Mutating a minibinder against a MarR family regulator

The target is a MarR family transcriptional regulator from Christensenella.

Target sequence: MTKEKCVYIHLRRAGRTLASYYDRMLAPSGITAAQYSLLCHLDQLGTASTSALAASMKLDRSTLVRNLKPLFGAGLVTDTAKKDARDRCLALTETGGRTLLYAEKLWKKAQCAVKDLIGEKKLKTLMKTLAKIETL

Starting binder sequence: QFFTPAEQDEMVEFALDIGGVKDPGERAELQALFREAFRRVRSQDEEDAVINLVRQIFTGSSSLEAVKQKLREIIAANQ

Predicted complex (target, then binder):
Amino acid sequence: MTKEKCVYIHLRRAGRTLASYYDRMLAPSGITAAQYSLLCHLDQLGTASTSALAASMKLDRSTLVRNLKPLFGAGLVTDTAKKDARDRCLALTETGGRTLLYAEKLWKKAQCAVKDLIGEKKLKTLMKTLAKIETL
Amino acid sequence: QFFTPAEQDEMVEFALDIGGVKDPGERAELQALFREAFRRVRSQDEEDAVINLVRQIFTGSSSLEAVKQKLREIIAANQ
Repeated sequence: MTKEKCVYIHLRRAGRTLASYYDRMLAPSGITAAQYSLLCHLDQLGTASTSALAASMKLDRSTLVRNLKPLFGAGLVTDTAKKDARDRCLALTETGGRTLLYAEKLWKKAQCAVKDLIGEKKLKTLMKTLAKIETL
Repeated sequence: QFFTPAEQDEMVEFALDIGGVKDPGERAELQALFREAFRRVRSQDEEDAVINLVRQIFTGSSSLEAVKQKLREIIAANQ
């Protein structure tokens, strides 16, 4: 039995810890970190088809559609497409914009906490290391 | 990690706004109860429970009276 630590397993565990932490910090806004990212991309685009939003987020369309469903249900996103349009015209609602602004404050708090925990120098090294892993 | 008192006030104000709670007396009562509940919590799990009650204001999963009662229970349990 090897005593060498598996890089993949440890990276996956750290990723799950961060995901849980960011979701906890965003909980007062009612959205997850993934939903926050989606609202950010939509806000930057102003209005977007499903295809344009998926491209912006580098997600496949089916994944995006699944992520959009609860946002429609919560009244954060609307579709203003005309009746016979081939694709959606997605935009933030007023409530979606207010939620995004508040979630951004929570996200910034989470970002600051992570930077303080790791330290700026080590964080820069970590990001370079992760980028190198992505060349595999 | 615990939110600061200012951050706690902000999340309650957000929830009251999104939840459509407009009556000043009801807003003041809810804010006072949340402040006291947050002051009494001592763990992340307890803080998460109070934050979940904040979210119930705008999700519609509980009446405002049910939220107030649960806050009073938290306050009483942590004296």

Every structure and every effect on binding described here is predicted by computation, not measured.

1. The binder's Ile18, in helix 1, rests against the target's Thr95, while its Glu47, in helix 3, has no steady contact with the target. Is Ile18 to Gln, together with Glu47 to Asp, harmful or helpful to the predicted complex? Result: Very harmful, and the starting design remains the parent, the design on which the next variant is built. The binder can no longer be placed on the target with confidence. A polar amide may be a poor substitute for the hydrophobic isoleucine, but aspartate also tends to weaken helices, so either mutation could be responsible.

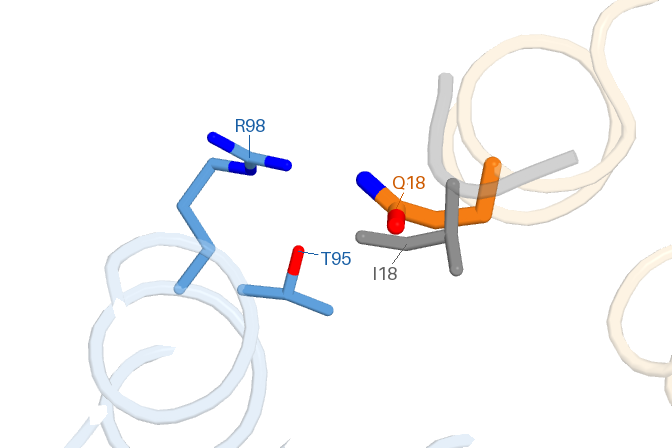
Ile18 to Gln beside the target's Thr95 and Arg98, with the old side chain in gray, the new one in orange and target residues in blue. Here and below, any dashes link polar atoms that lie close in one sampled model; the discussion ignores those that don't recur across predictions.

2. Gln1 sits in the binder's opening loop and makes no lasting contact with the target. What happens to predicted affinity when Gln1 to Leu is introduced? Result: It holds about steady, and the parent is unchanged. Leucine finds no regular partner either. A hydrophobic side chain presumably has little to offer when there is no surface to bury it against.

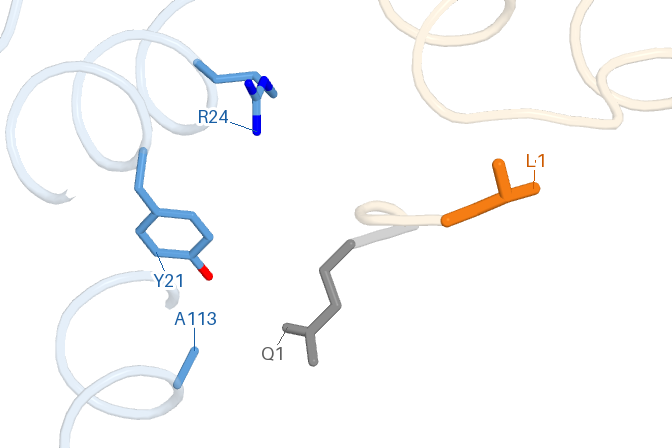
Gln1 to Leu, shown with the target's Tyr21, Arg24 and Ala113.

3. Val54, in the binder's helix 3, has no consistent contact with the target. Does Val54 to Gln make the modelled binder hold the target better? Result: Yes, predicted binding goes up, and this variant becomes the parent. Gln54 lies against the target's Pro28 and forms a hydrogen bond to its backbone. Proline has no backbone NH to donate, but its carbonyl can accept a hydrogen bond. Glutamine probably helps because it reaches farther than valine and carries a donor at its tip.

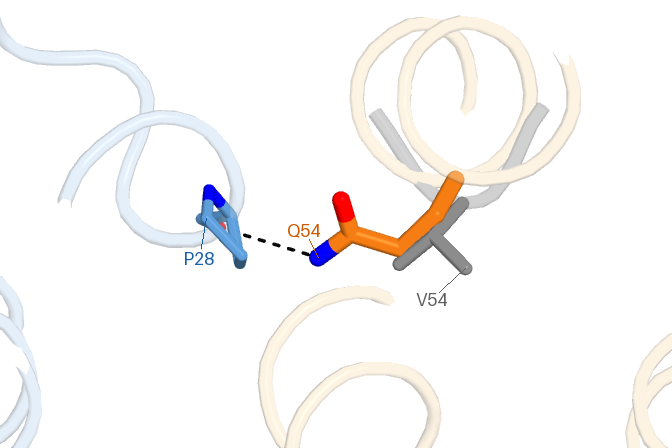
Val54 to Gln next to the target's Pro28.

4. Phe2, in the binder's opening loop, leans on the target's Arg24 and Met25. Would Phe2 to Glu be worth keeping? Result: Not especially; predicted binding barely changes, and the parent keeps Phe2. Glu2 still touches Met25 and adds a backbone hydrogen bond with the target's Lys109. It gives up Arg24, however, and the salt bridge from the binder's Asp48 to that arginine also disappears. The gains and losses may roughly cancel.

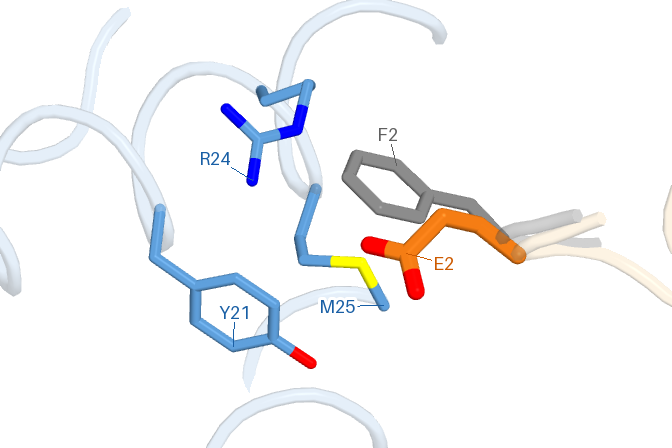
Phe2 to Glu, with the target's Tyr21, Arg24 and Met25.

5. The binder's Phe14, in helix 1, nestles among the target's Ser29, Thr99 and Tyr102, and its Phe58, in helix 3, covers the target's Ser29 and Gly30. Do Phe14 to Tyr and Phe58 to His together help or harm the computed complex? Result: They harm it, and neither is kept. Tyr14 hydrogen bonds to Thr99 and stays against Tyr102, while His58 hydrogen bonds to the backbone of the target's Pro28. Neither touches Ser29 or Gly30. The new polar bonds seem not to repay the lost packing, though the cost cannot be assigned to one mutation.

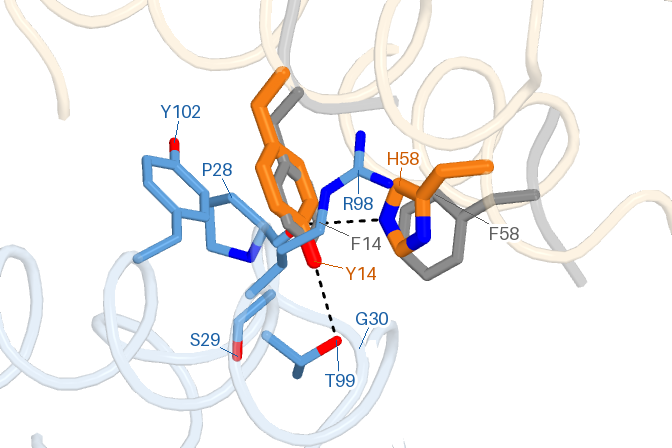
Phe14 to Tyr and Phe58 to His, with the target's Pro28, Ser29, Gly30, Arg98, Thr99 and Tyr102.

6. The binder's Gln54 touches the target's Pro28 and hydrogen bonds to its backbone. How does predicted affinity respond to Gln54 to Asp? Result: It falls, so Gln54 stays. Asp54 only grazes Pro28, and the hydrogen bond is gone. The likely reason is that aspartate is shorter and, being negatively charged, has no hydrogen to offer a backbone carbonyl.

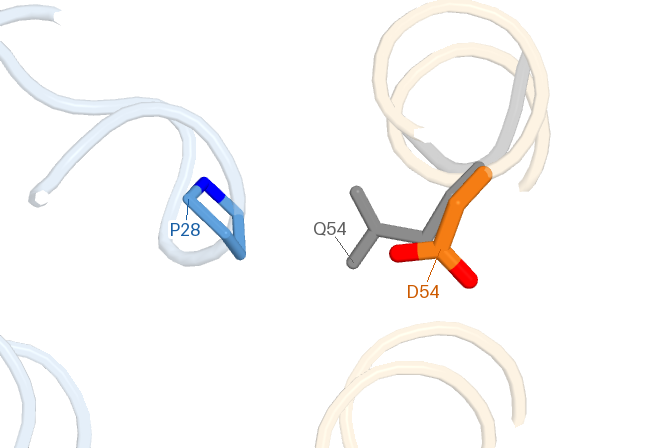
Gln54 to Asp beside the target's Pro28.

7. Glu7, in the binder's helix 1, lies along the target's Lys109 and forms a salt bridge with it, while the binder's Gln54 bonds to the target's Pro28. Is the binder expected to bind better with Glu7 to Asp and Gln54 to Tyr? Result: No, it is expected to bind far worse, and both are dropped. No reliable arrangement of the complex emerges, so there are no new contacts to inspect. Aspartate might fall short of the lysine, tyrosine might be too bulky beside the proline, or both.

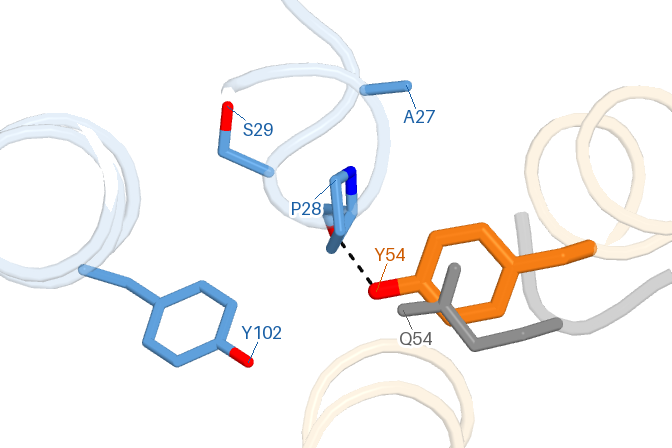
Gln54 to Tyr, with the target's Ala27, Pro28, Ser29 and Tyr102.

8. Arg55, in the binder's helix 3, rests on the target's Ala27. If Arg55 to His were adopted, would it earn its place? Result: No, predicted binding declines, and the parent keeps arginine. His55 merely brushes the target's Gly30. Elsewhere the binder's Phe58 loses the target's Ser29, although its Met11 gains a backbone hydrogen bond with the target's Tyr102. A short, rigid ring probably cannot reach Ala27 as a long, flexible side chain can.

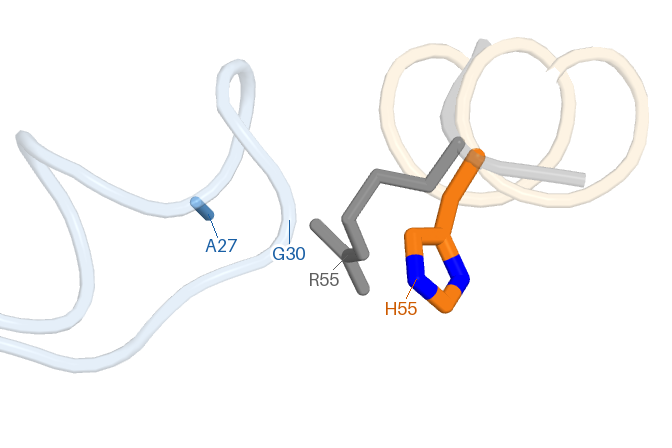
Arg55 to His near the target's Ala27 and Gly30.

9. Met11, in the binder's helix 1, presses on the target's Pro28, next to where the binder's Arg55 meets the target's Ala27. Is the pairing of Met11 to Ala and Arg55 to Lys harmful or helpful to the modelled complex? Result: Harmful, and the parent stands. Ala11 still touches Pro28 and makes a backbone hydrogen bond with the target's Tyr102, while Lys55 only skims the target's Gly30. The binder's Ile51 and Gln54 both lose Pro28, hydrogen bond included. Loosening around this proline may explain the decline, but this variant cannot say which mutation causes it.

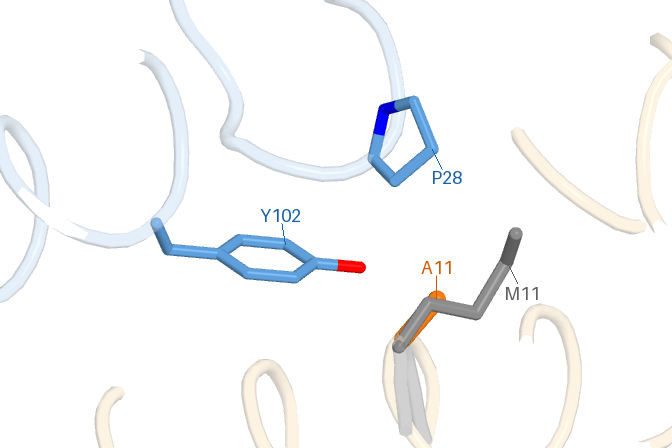
Met11 to Ala, with the target's Pro28 and Tyr102.

10. The binder's Glu7 pairs its charge with the target's Lys109, and its Phe58 lies over the target's Ser29 and Gly30. What happens to computed affinity with Glu7 to Val and Phe58 to Leu? Result: It falls, and neither is carried forward. Val7 touches Lys109 but cannot form the salt bridge. Leu58 now meets the target's Arg98 and Tyr102, with a backbone hydrogen bond to Arg98. The binder's Phe3, Glu10 and Asp48 lose their links to the target's Lys109, Tyr102 and Arg24, respectively. These scattered losses probably outweigh the new contacts, and either mutation could contribute.

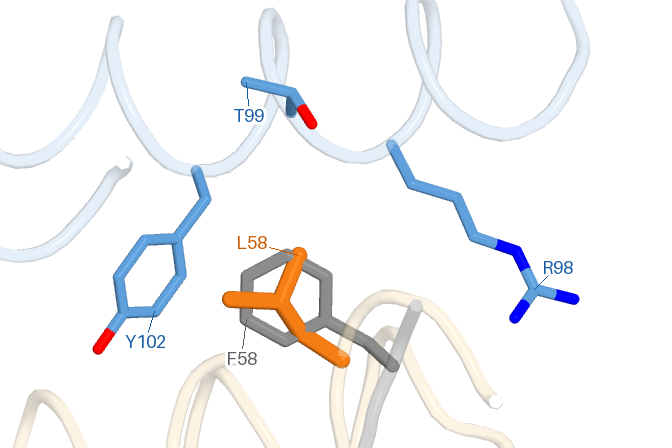
Phe58 to Leu, with the old binder laid onto the new pose and the target's Arg98, Thr99 and Tyr102 drawn.

11. Consider again the binder's Met11, which sits against the target's Pro28. Does Met11 to Ala, on its own, improve predicted binding? Result: No, predicted binding is far worse, and Met11 stays. Ala11 again touches Pro28 and makes the backbone hydrogen bond with the target's Tyr102. But the binder's Gln54 loses its whole hold on Pro28, and its Phe58 leaves the target's Ser29. Methionine's bulk in helix 1 therefore seems to help seat helix 3. The contacts do not explain why the penalty is milder when Arg55 to Lys comes along.

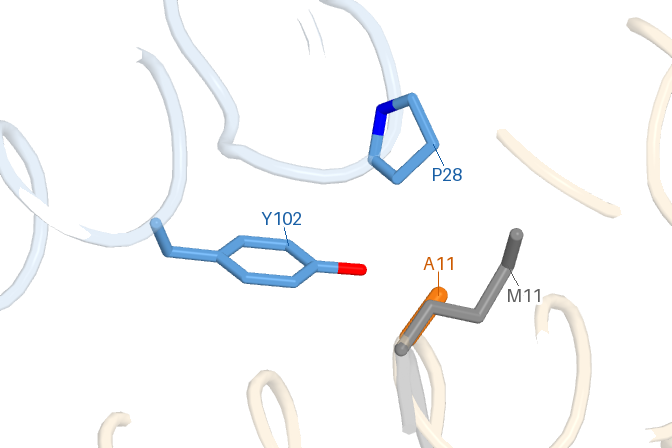
Met11 to Ala beside the target's Pro28 and Tyr102.

12. The binder's neighbouring Gln54 and Arg55 engage the target's Pro28 and Ala27, respectively. Would Gln54 to Val with Arg55 to Phe be worth adopting? Result: No, predicted binding declines sharply, and the parent is retained. The binder's position on the target becomes uncertain. Restoring valine presumably forfeits the earlier gain, yet the starting design forms a defined complex with Val54. Since only Phe55 separates this variant from that design, the large ring is the likely source of the further damage.

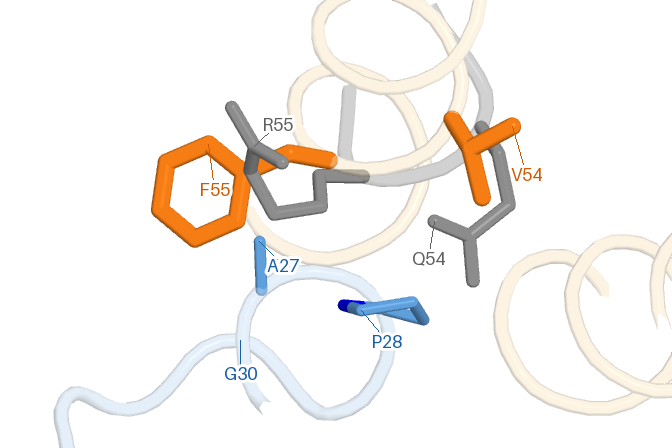
Arg55 to Phe and Gln54 to Val, with the target's Ala27, Pro28 and Gly30.

13. The binder's Phe2 contacts the target's Arg24 and Met25, and its Met11 contacts the target's Pro28. Is Phe2 to Ile, combined with Met11 to Ala, helpful or harmful to the predicted complex? Result: Strongly harmful, so both are set aside. Ile2 keeps phenylalanine's partners, and Ala11 makes the same contacts as before. The binder's Gln54 once more lets go of Pro28, and its Arg55 loses the target's Ala27. Met11 to Ala is very costly alone, so it probably accounts for most of this result.

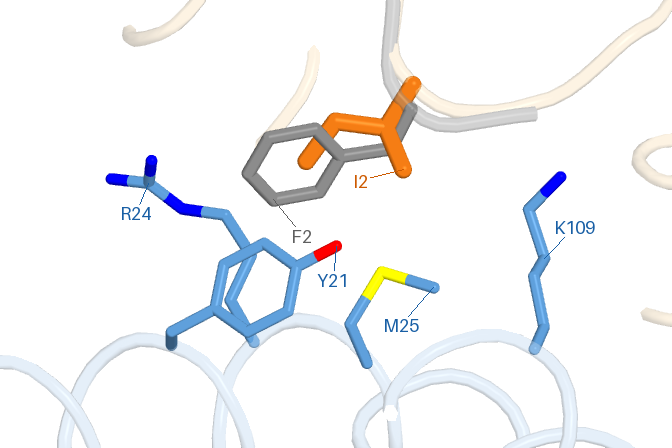
Phe2 to Ile, with the target's Tyr21, Arg24, Met25 and Lys109.

14. In the parent, Ile18 lies against the target's Thr95 and Arg98, and Phe2 against the target's Arg24 and Met25. Where does predicted affinity go when Phe2 to Val and Ile18 to Tyr are introduced? Result: It falls steeply, and the parent stays as it is. No trustworthy bound structure is obtained. Position 2 tolerates even glutamate, which casts suspicion on the large tyrosine ring at position 18, though neither mutation is tested alone.

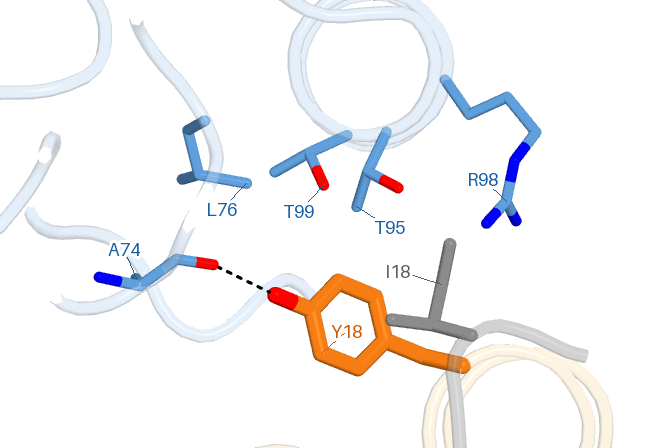
Ile18 to Tyr, with the target's Ala74, Leu76, Thr95, Arg98 and Thr99.

15. Stay with the binder's Ile18 and its target partners, Thr95 and Arg98. Does Ile18 to Met give tighter binding in the model? Result: No, predicted binding stays about the same, and the parent keeps isoleucine. Met18 touches the same target residues. This site appears content with a medium-sized hydrophobic side chain, a reading that also fits the poor showing of the variants carrying glutamine or tyrosine here.

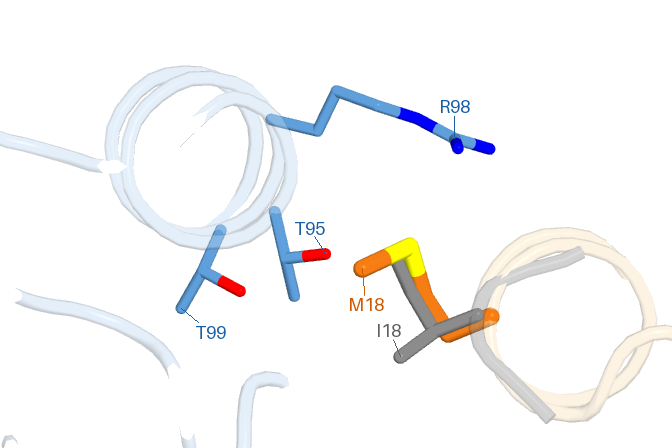
Ile18 to Met beside the target's Thr95, Arg98 and Thr99.

16. The binder's Gln54 offers the target's Pro28 both packing and a hydrogen bond. If Gln54 to Trp were adopted, would it be worth keeping? Result: No, predicted binding declines greatly, and glutamine remains. Trp54 spreads over the target's Ala27, Pro28 and Ser29 without making the hydrogen bond. Meanwhile the binder's Ile51 loses Pro28 and its Phe58 loses Ser29. The indole probably gains its broader footprint by crowding out its neighbours.

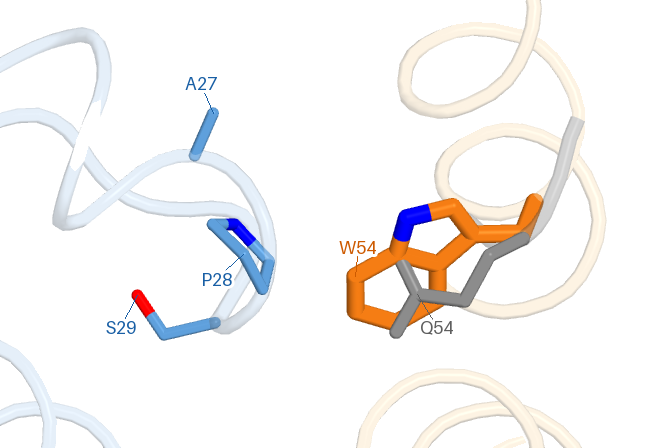
Gln54 to Trp, with the target's Ala27, Pro28 and Ser29.

17. Phe3, in the binder's opening loop, tucks among the target's Met25, Pro28, Leu106 and Lys109, while the binder's Phe14 meets the target's Ser29, Thr99 and Tyr102. Are Phe3 to Met and Phe14 to Tyr harmful or helpful to the computed complex? Result: Very harmful, and neither is kept. The binder shifts on the target, leaving Met3 without a steady partner and Tyr14 against the target's Tyr102 and Lys105. The binder's Glu10 takes over the Lys109 salt bridge from Glu7. The phenylalanines may help fix the binder's position, but their separate roles are unresolved.

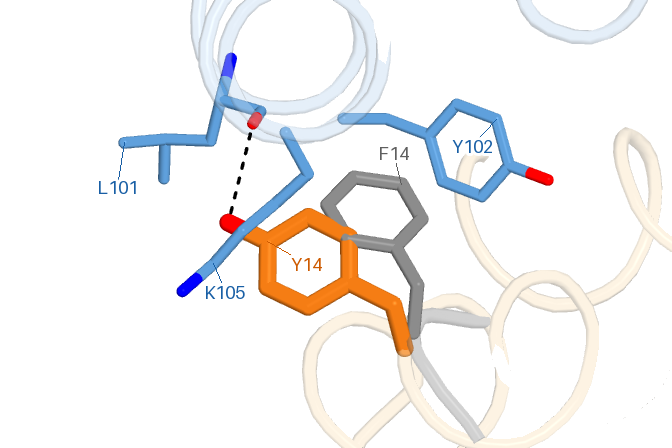
Phe14 to Tyr, with the old binder laid onto the new pose and the target's Leu101, Tyr102 and Lys105 drawn.

18. The binder's Phe2 rests on the target's Arg24 and Met25, and its Arg55 on the target's Ala27. What happens to predicted affinity when Phe2 to Leu and Arg55 to Gln are introduced? Result: It rises, and this variant becomes the parent. Leu2 preserves the contacts with Arg24 and Met25, and Gln55 hydrogen bonds to the backbone of Ala27. That bond is a plausible source of the gain, but the mutations arrive together, so neither can take the credit alone.

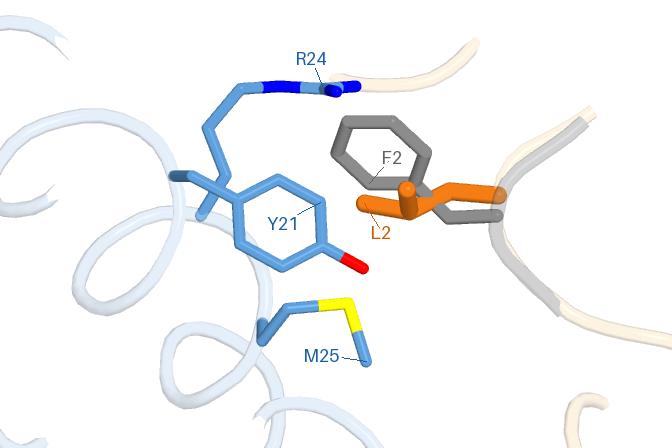
Phe2 to Leu, with the target's Tyr21, Arg24 and Met25.

The best design overall carries Phe2 to Leu, Val54 to Gln and Arg55 to Gln. It is predicted to bind far better than the starting design, and its interface is modelled with confidence.

Final binder sequence: QLFTPAEQDEMVEFALDIGGVKDPGERAELQALFREAFRRVRSQDEEDAVINLQQQIFTGSSSLEAVKQKLREIIAANQ

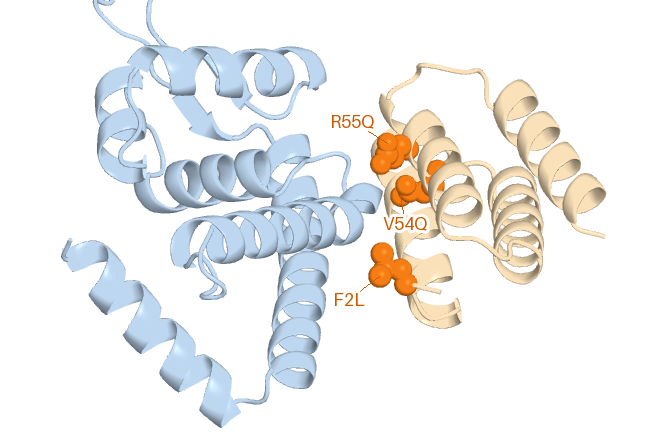
The whole final complex, with the target in pale blue, the binder in pale orange and the side chains that differ from the start as orange spheres.

So what does this target want from a binder? The predictions favor hydrophobic packing around the target's Pro28 and its neighbours, together with hydrogen bonds to the backbone there. The binder's Phe3, Met11 and Ile51 surround the proline, while its Phe14 and Phe58 cover the adjacent surface. Glutamines at binder positions 54 and 55 have the reach and the neutral amides to bond to the backbone of the target's Pro28 and Ala27, with the firmer evidence at position 54. Binder position 18 suits isoleucine or methionine, and positions 1 and 2 look more forgiving. The binder's acidic Glu7, Glu10 and Asp48 pair with the target's Lys109, Lys105 and Arg24, though none is tested in isolation.

The predictions disfavor shrinking the binder's Met11 to alanine, placing aspartate or a bulky aromatic at position 54, and placing a ring at position 55. On the weaker evidence of paired mutations, they also advise against replacing the binder's Phe3, Glu7, Phe14 or Phe58, and against a polar or large aromatic side chain at position 18. Overall, they favor new contacts that leave the packing around the target's Pro28 intact.